# Mutating a helical minibinder against EspC

The starting design was an 87-residue helical hairpin lying along the helices of EspC, a type VII secreted virulence factor from Actinoplanes.

Target sequence: MPDRGAELGVDLYWLSTVANDDLPSVANVFTDASTNLSSAGASVDALMRRPSAFGGGTSPIFEGWHGLHATTLRFLNDTVDSLEDTSRALNLAIDHYTDTDTEAKRAFDEKTAQLGAATPAPVK

Starting binder sequence: MTKLKEIVKLLKAAIVEMKEQAKEVKAFVGVLKKFEEEAATDPEDDEELKEIAKELEEKVKEAIQKFQKQFLLLFIRFFLKRFLKKR

Predicted starting complex, target first:
Amino acid sequence: MPDRGAELGVDLYWLSTVANDDLPSVANVFTDASTNLSSAGASVDALMRRPSAFGGGTSPIFEGWHGLHATTLRFLNDTVDSLEDTSRALNLAIDHYTDTDTEAKRAFDEKTAQLGAATPAPVK
Amino acid sequence: MTKLKEIVKLLKAAIVEMKEQAKEVKAFVGVLKKFEEEAATDPEDDEELKEIAKELEEKVKEAIQKFQKQFLLLFIRFFLKRFLKKR
């Protein structure tokens, strides 16, 4: 039923690769997308502030674009935050088990030395 | 074998899928960026561009929400279950 000792330590090592390699790899893709979108938004923000021949306000197309831009950017940033929160929670759980089970700690450390702090394979 | 070992296998499989979904989301963002740059310079037809922007918003929003909800629910359900069992 409960994992204990060396078997637990090995399983915690592989969980740590999810927390510290896999989840950050996914988060980096979303961070790159968010950075790219933010850079485009600066140009359109400047256009929305200029006086316009259309009566000095914004056109319906700029309002629609602003909503799409803001909604997309919010979801990208929220996704990064959620992935980082999940990684943090997993690391806290891993620390708890390795702090309270000496055999698990030893097996965890042996796997880390054997395989390294695993770096995920590059995304193809 | 152990419950944790099986959960790690499921998480690794889900991560592979999520990496593919993240690539698709990044591609949609690329299309949105190009649309924004073109709209800033010379919008030709407000109604057509408004329809395109609305369709892109729905697709990008759906893709991100599906990814975020699926992943968070899987991890939250697993973590909470394991955390409560510990008590």

The binder's first helix ran from the target's Asp11, past Asp22 and Phe30, to Trp65 and His69. Its second helix returned along the target's Ile61, Leu68, Phe75 and Thr79. All structures and binding outcomes here were computed, and none was measured experimentally.

Each mutant was made from the working design, meaning the best so far, and compared with it. Mutated residues belong to the binder, and their contact partners to the target.

## L10T/K12F/A39V

Lys12 hydrogen-bonded to Thr17, touched Val18 and formed a salt bridge with Asp22, while Leu10 and Ala39 had no stable partners. The mutant was predicted to be detrimental to binding. Phe12 lay against Trp14 and Val18, and Val39 reached Phe62 and Trp65, but this greasy contact may not have repaid the loss of lysine's polar bonds.

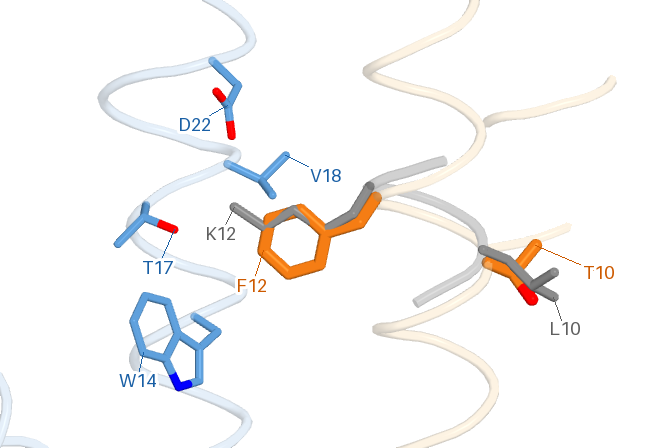
K12F and L10T with target Trp14, Thr17, Val18 and Asp22; close-ups show old side chains gray, new ones orange and target residues blue. Dashes in these pictures mark polar contacts in a single prediction; the description keeps to bonds found in a majority of the models.

## A63L/F83L

Neither Ala63 nor Phe83 had a lasting target contact. The pair produced much tighter predicted binding and became the working design. Leu63 grazed Phe75, and Leu83 made a backbone hydrogen bond to Tyr97. Elsewhere, binder Phe28 met Thr72 and binder Glu36 met Val44. The hairpin may have settled better overall, though neither mutation can be credited alone.

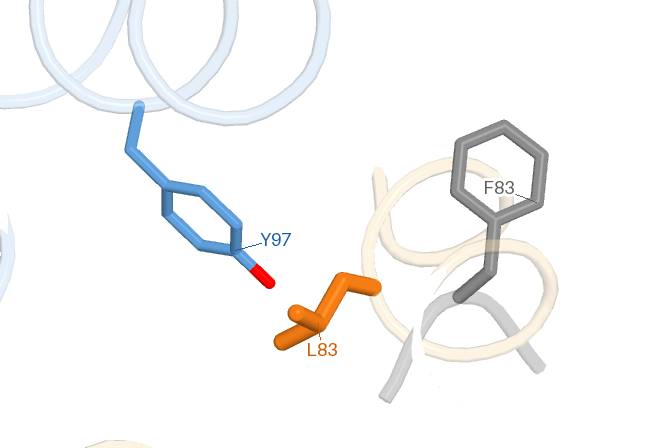
F83L with target Tyr97.

## A22L/D46Y/V60Q

Ala22 sat against Val29 and Phe30, Asp46 against Ile61, and Val60 against Leu68 and Thr72. These mutations rendered the binder far less potent in the prediction. Tyr46 kept Ile61, Leu22 added Val26, and Gln60 hydrogen-bonded to Thr72 and the Leu68 backbone. However, binder Val25 and Val29 lost Phe75 and Leu76 respectively, suggesting that the longer side chains propped the helices apart.

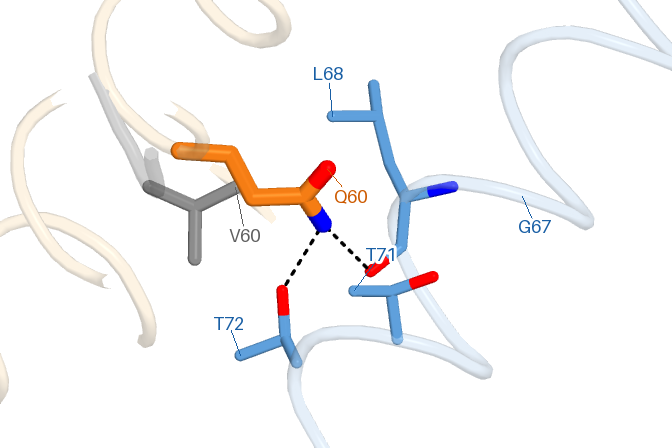
V60Q with target Gly67, Leu68, Thr71 and Thr72.

## L32A/E36V

Leu32 nestled among Leu37, Trp65, Leu68 and Thr72. Glu36 lay against Val44 and Trp65 and hydrogen-bonded to His69. In this mutant, the modelled hold on the target was much weaker. Ala32 retained only Trp65, and Val36 touched just Ser43 and Val44. A hollowed hydrophobic patch and a missing hydrogen bond could both have contributed.

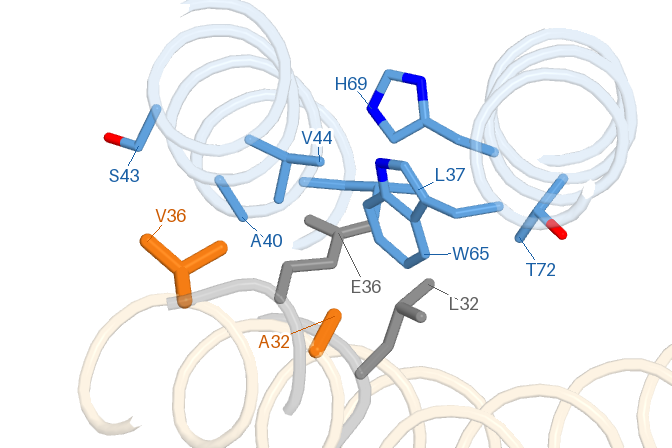
E36V and L32A with target Leu37, Val44, Trp65, His69 and Thr72.

## L32Y/K33Y/L56P

Leu32 occupied that same patch, Lys33 hydrogen-bonded to Asn36 and Ser39, and Leu56 rested on Trp65 and Leu68. The binder ended up binding worse, by prediction. Tyr32 hydrogen-bonded to Thr72 and Tyr33 to the Asn36 backbone, but Pro56 only brushed Leu68. Proline disrupts helices and was a plausible culprit, as was crowding by the tyrosines.

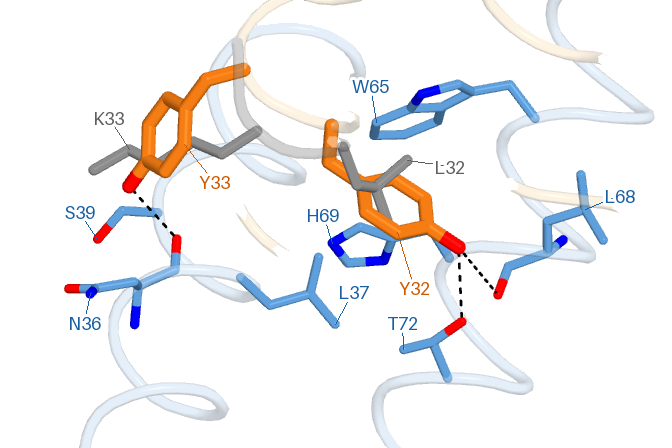
L32Y and K33Y with target Asn36, Leu37, Ser39, Trp65 and Thr72.

## E44M/A53Y/F71H

The backbone of Glu44, in the hairpin loop, hydrogen-bonded to Arg50. Ala53 touched Trp65, and Phe71 touched Ser82. Between mutant and working design, neither was the clearly better predicted binder, so the working design stayed. Met44 kept the backbone bond, Tyr53 spread over Gly64, Trp65 and Leu68, and His71 lost contact. Gains and losses may have cancelled.

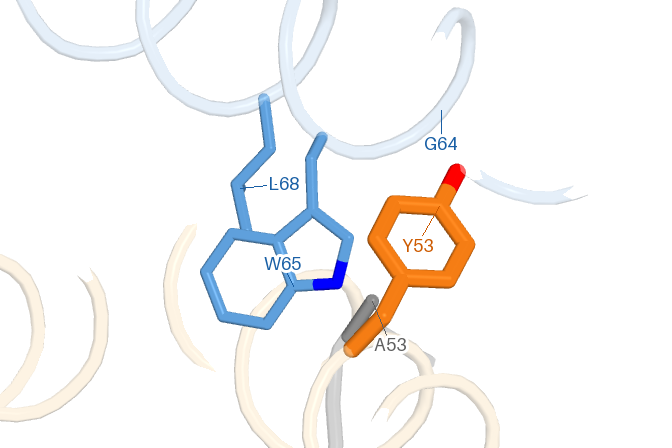
A53Y with target Gly64, Trp65 and Leu68.

## E44K/E57Q/I64T

Glu44 made its backbone bond to Arg50, Glu57 skimmed Leu68, and Ile64 leaned on Phe75. This combination was predicted to be severely detrimental. Gln57 touched Leu68 and Thr64 still met Phe75, but Lys44 lost Arg50. A positive charge near arginine could be unfavorable, and polar threonine is a poorer partner for an aromatic ring than isoleucine.

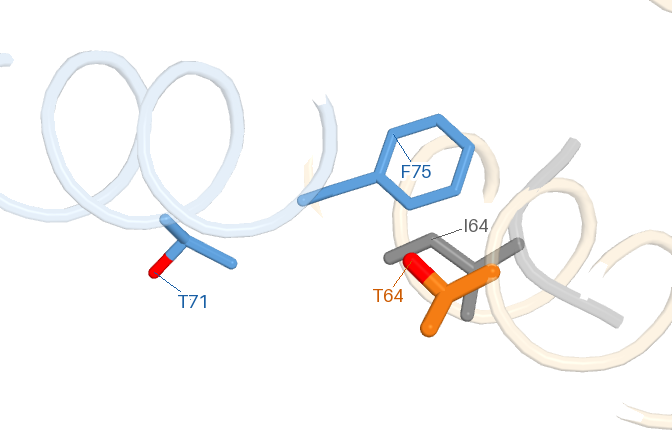
I64T with target Thr71 and Phe75.

## T2S/L4M/F35W

Thr2 had no persistent contact in the working design, Leu4 touched Asp11 and Leu12, and Phe35 lay on Trp65. The result was tighter computed binding, and all three mutations were carried forward. Ser2 hydrogen-bonded to Asp11, and Trp35 stayed on Trp65. Met4 added Leu8, Tyr97 and a backbone bond to Asp3. The long, flexible methionine may have helped anchor the binder's N-terminus.

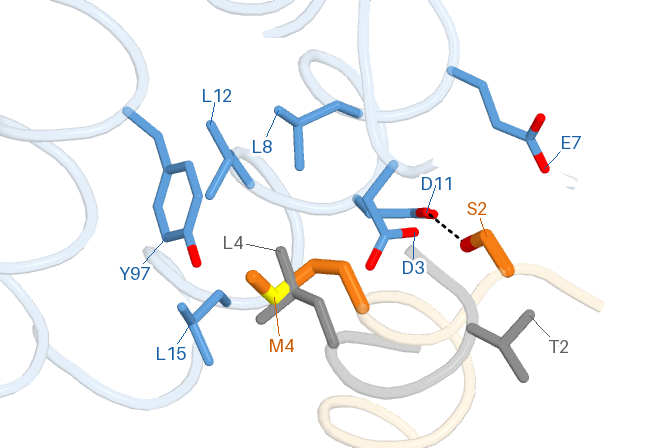
L4M and T2S with target Asp3, Leu8, Asp11, Leu12 and Tyr97.

## K12F/R87S

Lys12 still engaged Thr17, Val18 and Asp22, while the terminal Arg87 had no regular partner. The mutations left the binder less potent in the model. Ser87 gained a hydrogen bond to His96, and Phe12 again traded polar bonds for Trp14. This second loss with K12F strengthened the inference that the acidic Asp22 favors a lysine here.

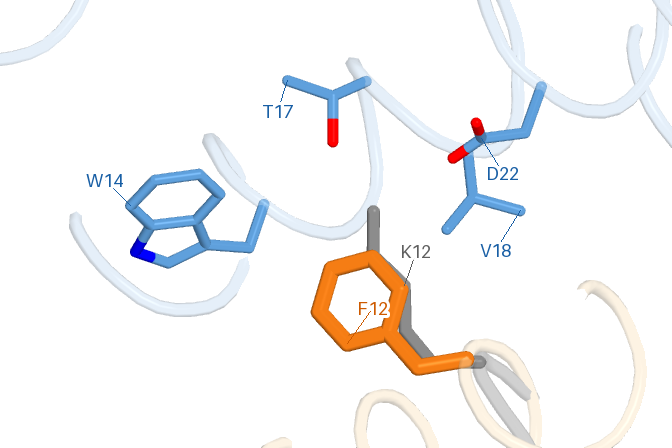
K12F with target Trp14, Thr17, Val18 and Asp22.

## A22L/V60Q

Ala22 faced Val29 and Phe30, and Val60 faced Leu68 and Thr72. The mutant's predicted hold was far weaker, so D46Y had not been needed for the earlier drop. Leu22 and Gln60 made the same new contacts as before, while binder Val25 lost Phe30 and binder Val29 lost Ala33 and Leu76. At least one of the two sites probably needed to stay compact.

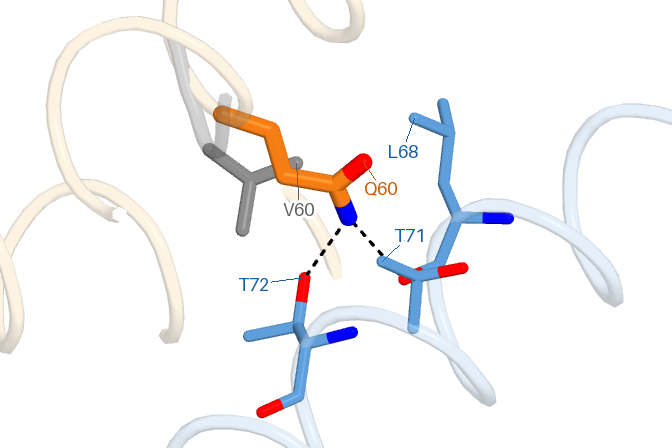
V60Q with target Leu68, Thr71 and Thr72.

## A53L/L84M

Ala53 touched Trp65, and Leu84 had no consistent contact. The binder was expected to bind about as well as before, and the mutations were not kept. Met84 found no partner, while Leu53 covered Gly64, Trp65 and Leu68, as tyrosine had. Position 53 apparently had room for bulk but gained little from it.

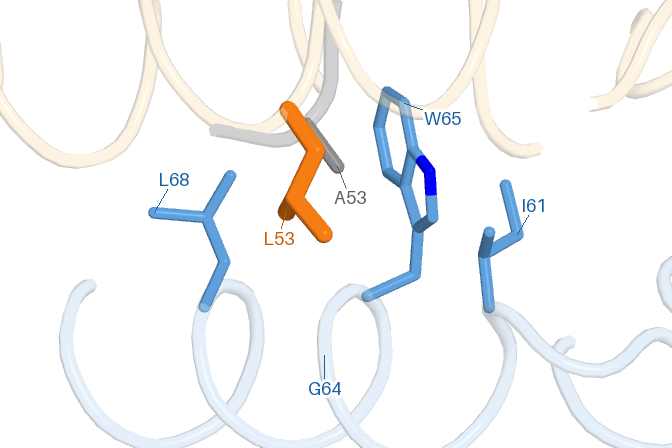
A53L with target Ile61, Gly64, Trp65 and Leu68.

## M4L/K5S/A39V

Met4 contacted Asp3, Leu8, Asp11, Leu12 and Tyr97, Lys5 formed a salt bridge with Asp11, and Ala39 touched Leu47. Of the two designs, the working design was by far the better predicted binder. Leu4 kept only Asp11 and Leu12, Ser5 lost the salt bridge, and Val39 shifted to Phe62. A loosened N-terminal anchor was a likely cause, though Val39 may have shared the blame.

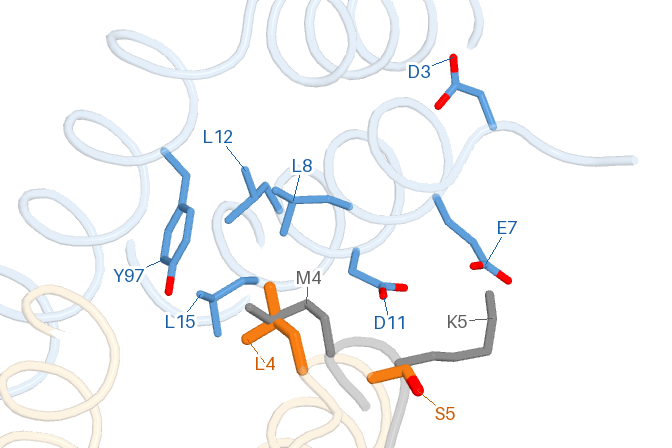
M4L and K5S with target Asp3, Leu8, Asp11, Leu12 and Tyr97.

## K3E/E36V/L74P

The Lys3 backbone bonded to Asp3, Glu36 contacted Val44, Trp65 and His69, and Leu74 just reached Thr86. The set was predicted to harm binding. Glu3 kept the backbone bond but put a negative charge beside Asp3. Val36 lost His69, and Pro74 lost contact. Charge repulsion, the missing hydrogen bond and a distorted helix were all possible reasons.

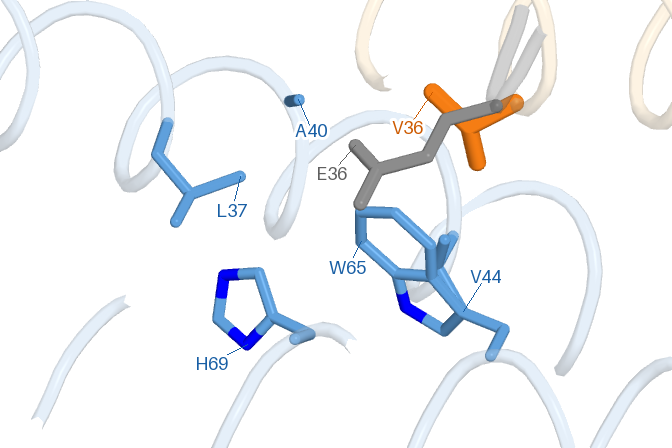
E36V with target Val44, Trp65 and His69.

## K3R/I15V/K50V

Lys3 bonded to Asp3 through its backbone, Ile15 touched Val18, Asp22 and Leu23, and Lys50 rested on Ile61. Computed binding was essentially unaltered, and the working design stood. Arg3 and Val50 preserved the old contacts, while Val15 kept only Asp22. Some trimming at position 15 therefore seemed tolerable.

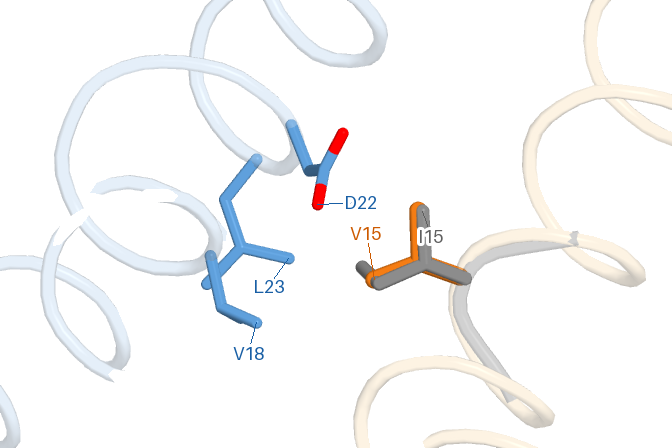
I15V with target Val18, Asp22 and Leu23.

## W35I/E36V

Trp35 lay on Trp65, and Glu36 touched Val44 and Trp65 while hydrogen-bonding to His69. The pair made the binder much less potent, as modelled. Ile35 scarcely reached Trp65, and Val36 again lost His69. Every mutant containing E36V had fared worse, which pointed to the glutamate's importance, although it was never changed alone.

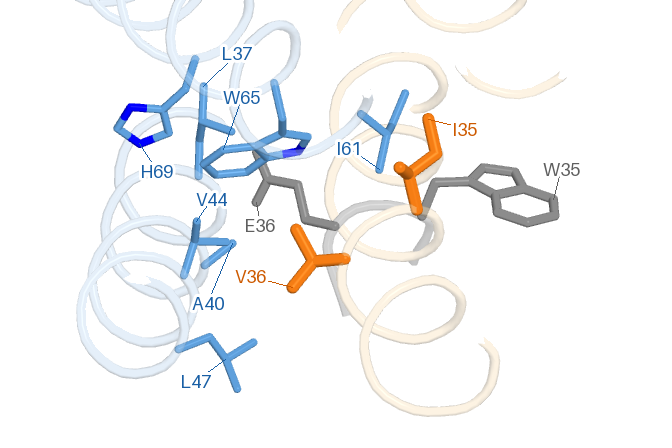
E36V and W35I with target Val44, Trp65 and His69.

## E37L/K50R/K85R

Glu37 lightly touched Ser43, Lys50 rested on Ile61, and Lys85 had no steady partner. In this mutant, the predicted hold was weaker. Leu37 and Arg85 made no stable contacts, and Arg50 only skimmed Pro60 and Ile61. These small changes explained little, but binder Glu36 also lost His69, which may have mattered more.

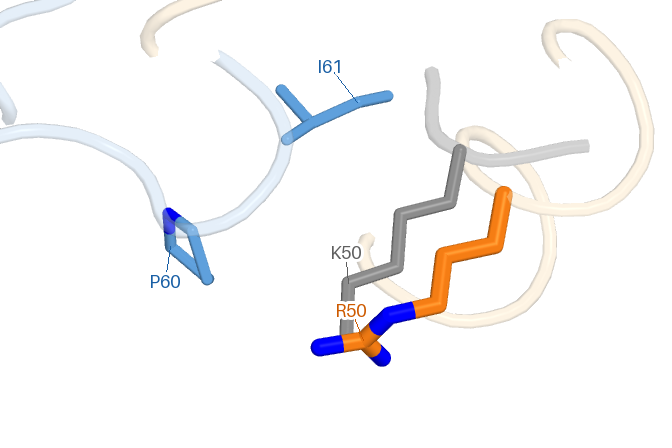
K50R with target Pro60 and Ile61.

## A39M/F78K

Ala39 touched Leu47, while Phe78 had no lasting target contact. The binder ended up with far worse predicted binding. Lys78 found no partner, and Met39 moved onto Phe62 and Trp65 as binder Val25 and Val29 lost hydrophobic contacts. Extra bulk at 39 may have displaced the helix, or losing Phe78 may have destabilized the binder itself.

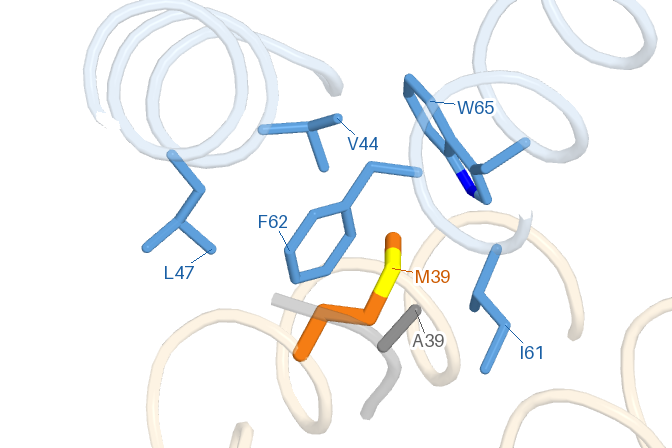
A39M with target Val44, Leu47, Ile61, Phe62 and Trp65.

## The final design and what EspC wants

The best design carried T2S/L4M/F35W/A63L/F83L. It was predicted to bind far better than the start, with a confidently modelled interface.

Final binder sequence: MSKMKEIVKLLKAAIVEMKEQAKEVKAFVGVLKKWEEEAATDPEDDEELKEIAKELEEKVKELIQKFQKQFLLLFIRFFLKRLLKKR

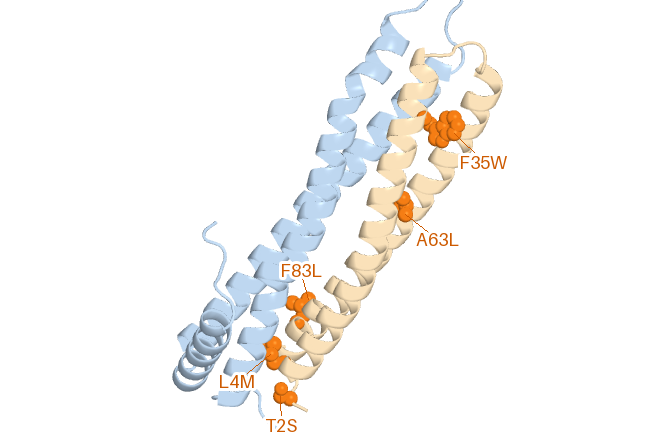
The whole final complex, with the target pale blue, the binder pale orange and side chains that differ from the start as orange spheres.

The predictions favor a close-fitting hydrophobic stripe: binder Val25, Val29, Leu32, Leu56, Val60 and Ile64 against the target's Phe30, Leu37, Trp65, Leu68, Phe75 and Leu76. They also favor an aromatic at binder position 35 beside Trp65, methionine at 4 reaching Leu8 and Tyr97, and the leucine pair at 63 and 83.

Polar partners appear to matter too, with binder Ser2 and Lys5 meeting the target's Asp11, Lys12 meeting Asp22, and Glu36 meeting His69.

Because mutations came in groups, these assignments remain inferences. The predictions argue against enlarging binder Ala22, Ala39 or Val60, putting proline in the second helix, and trading salt bridges for grease. Extra local contacts were no guarantee of improvement, especially when the central stripe loosened.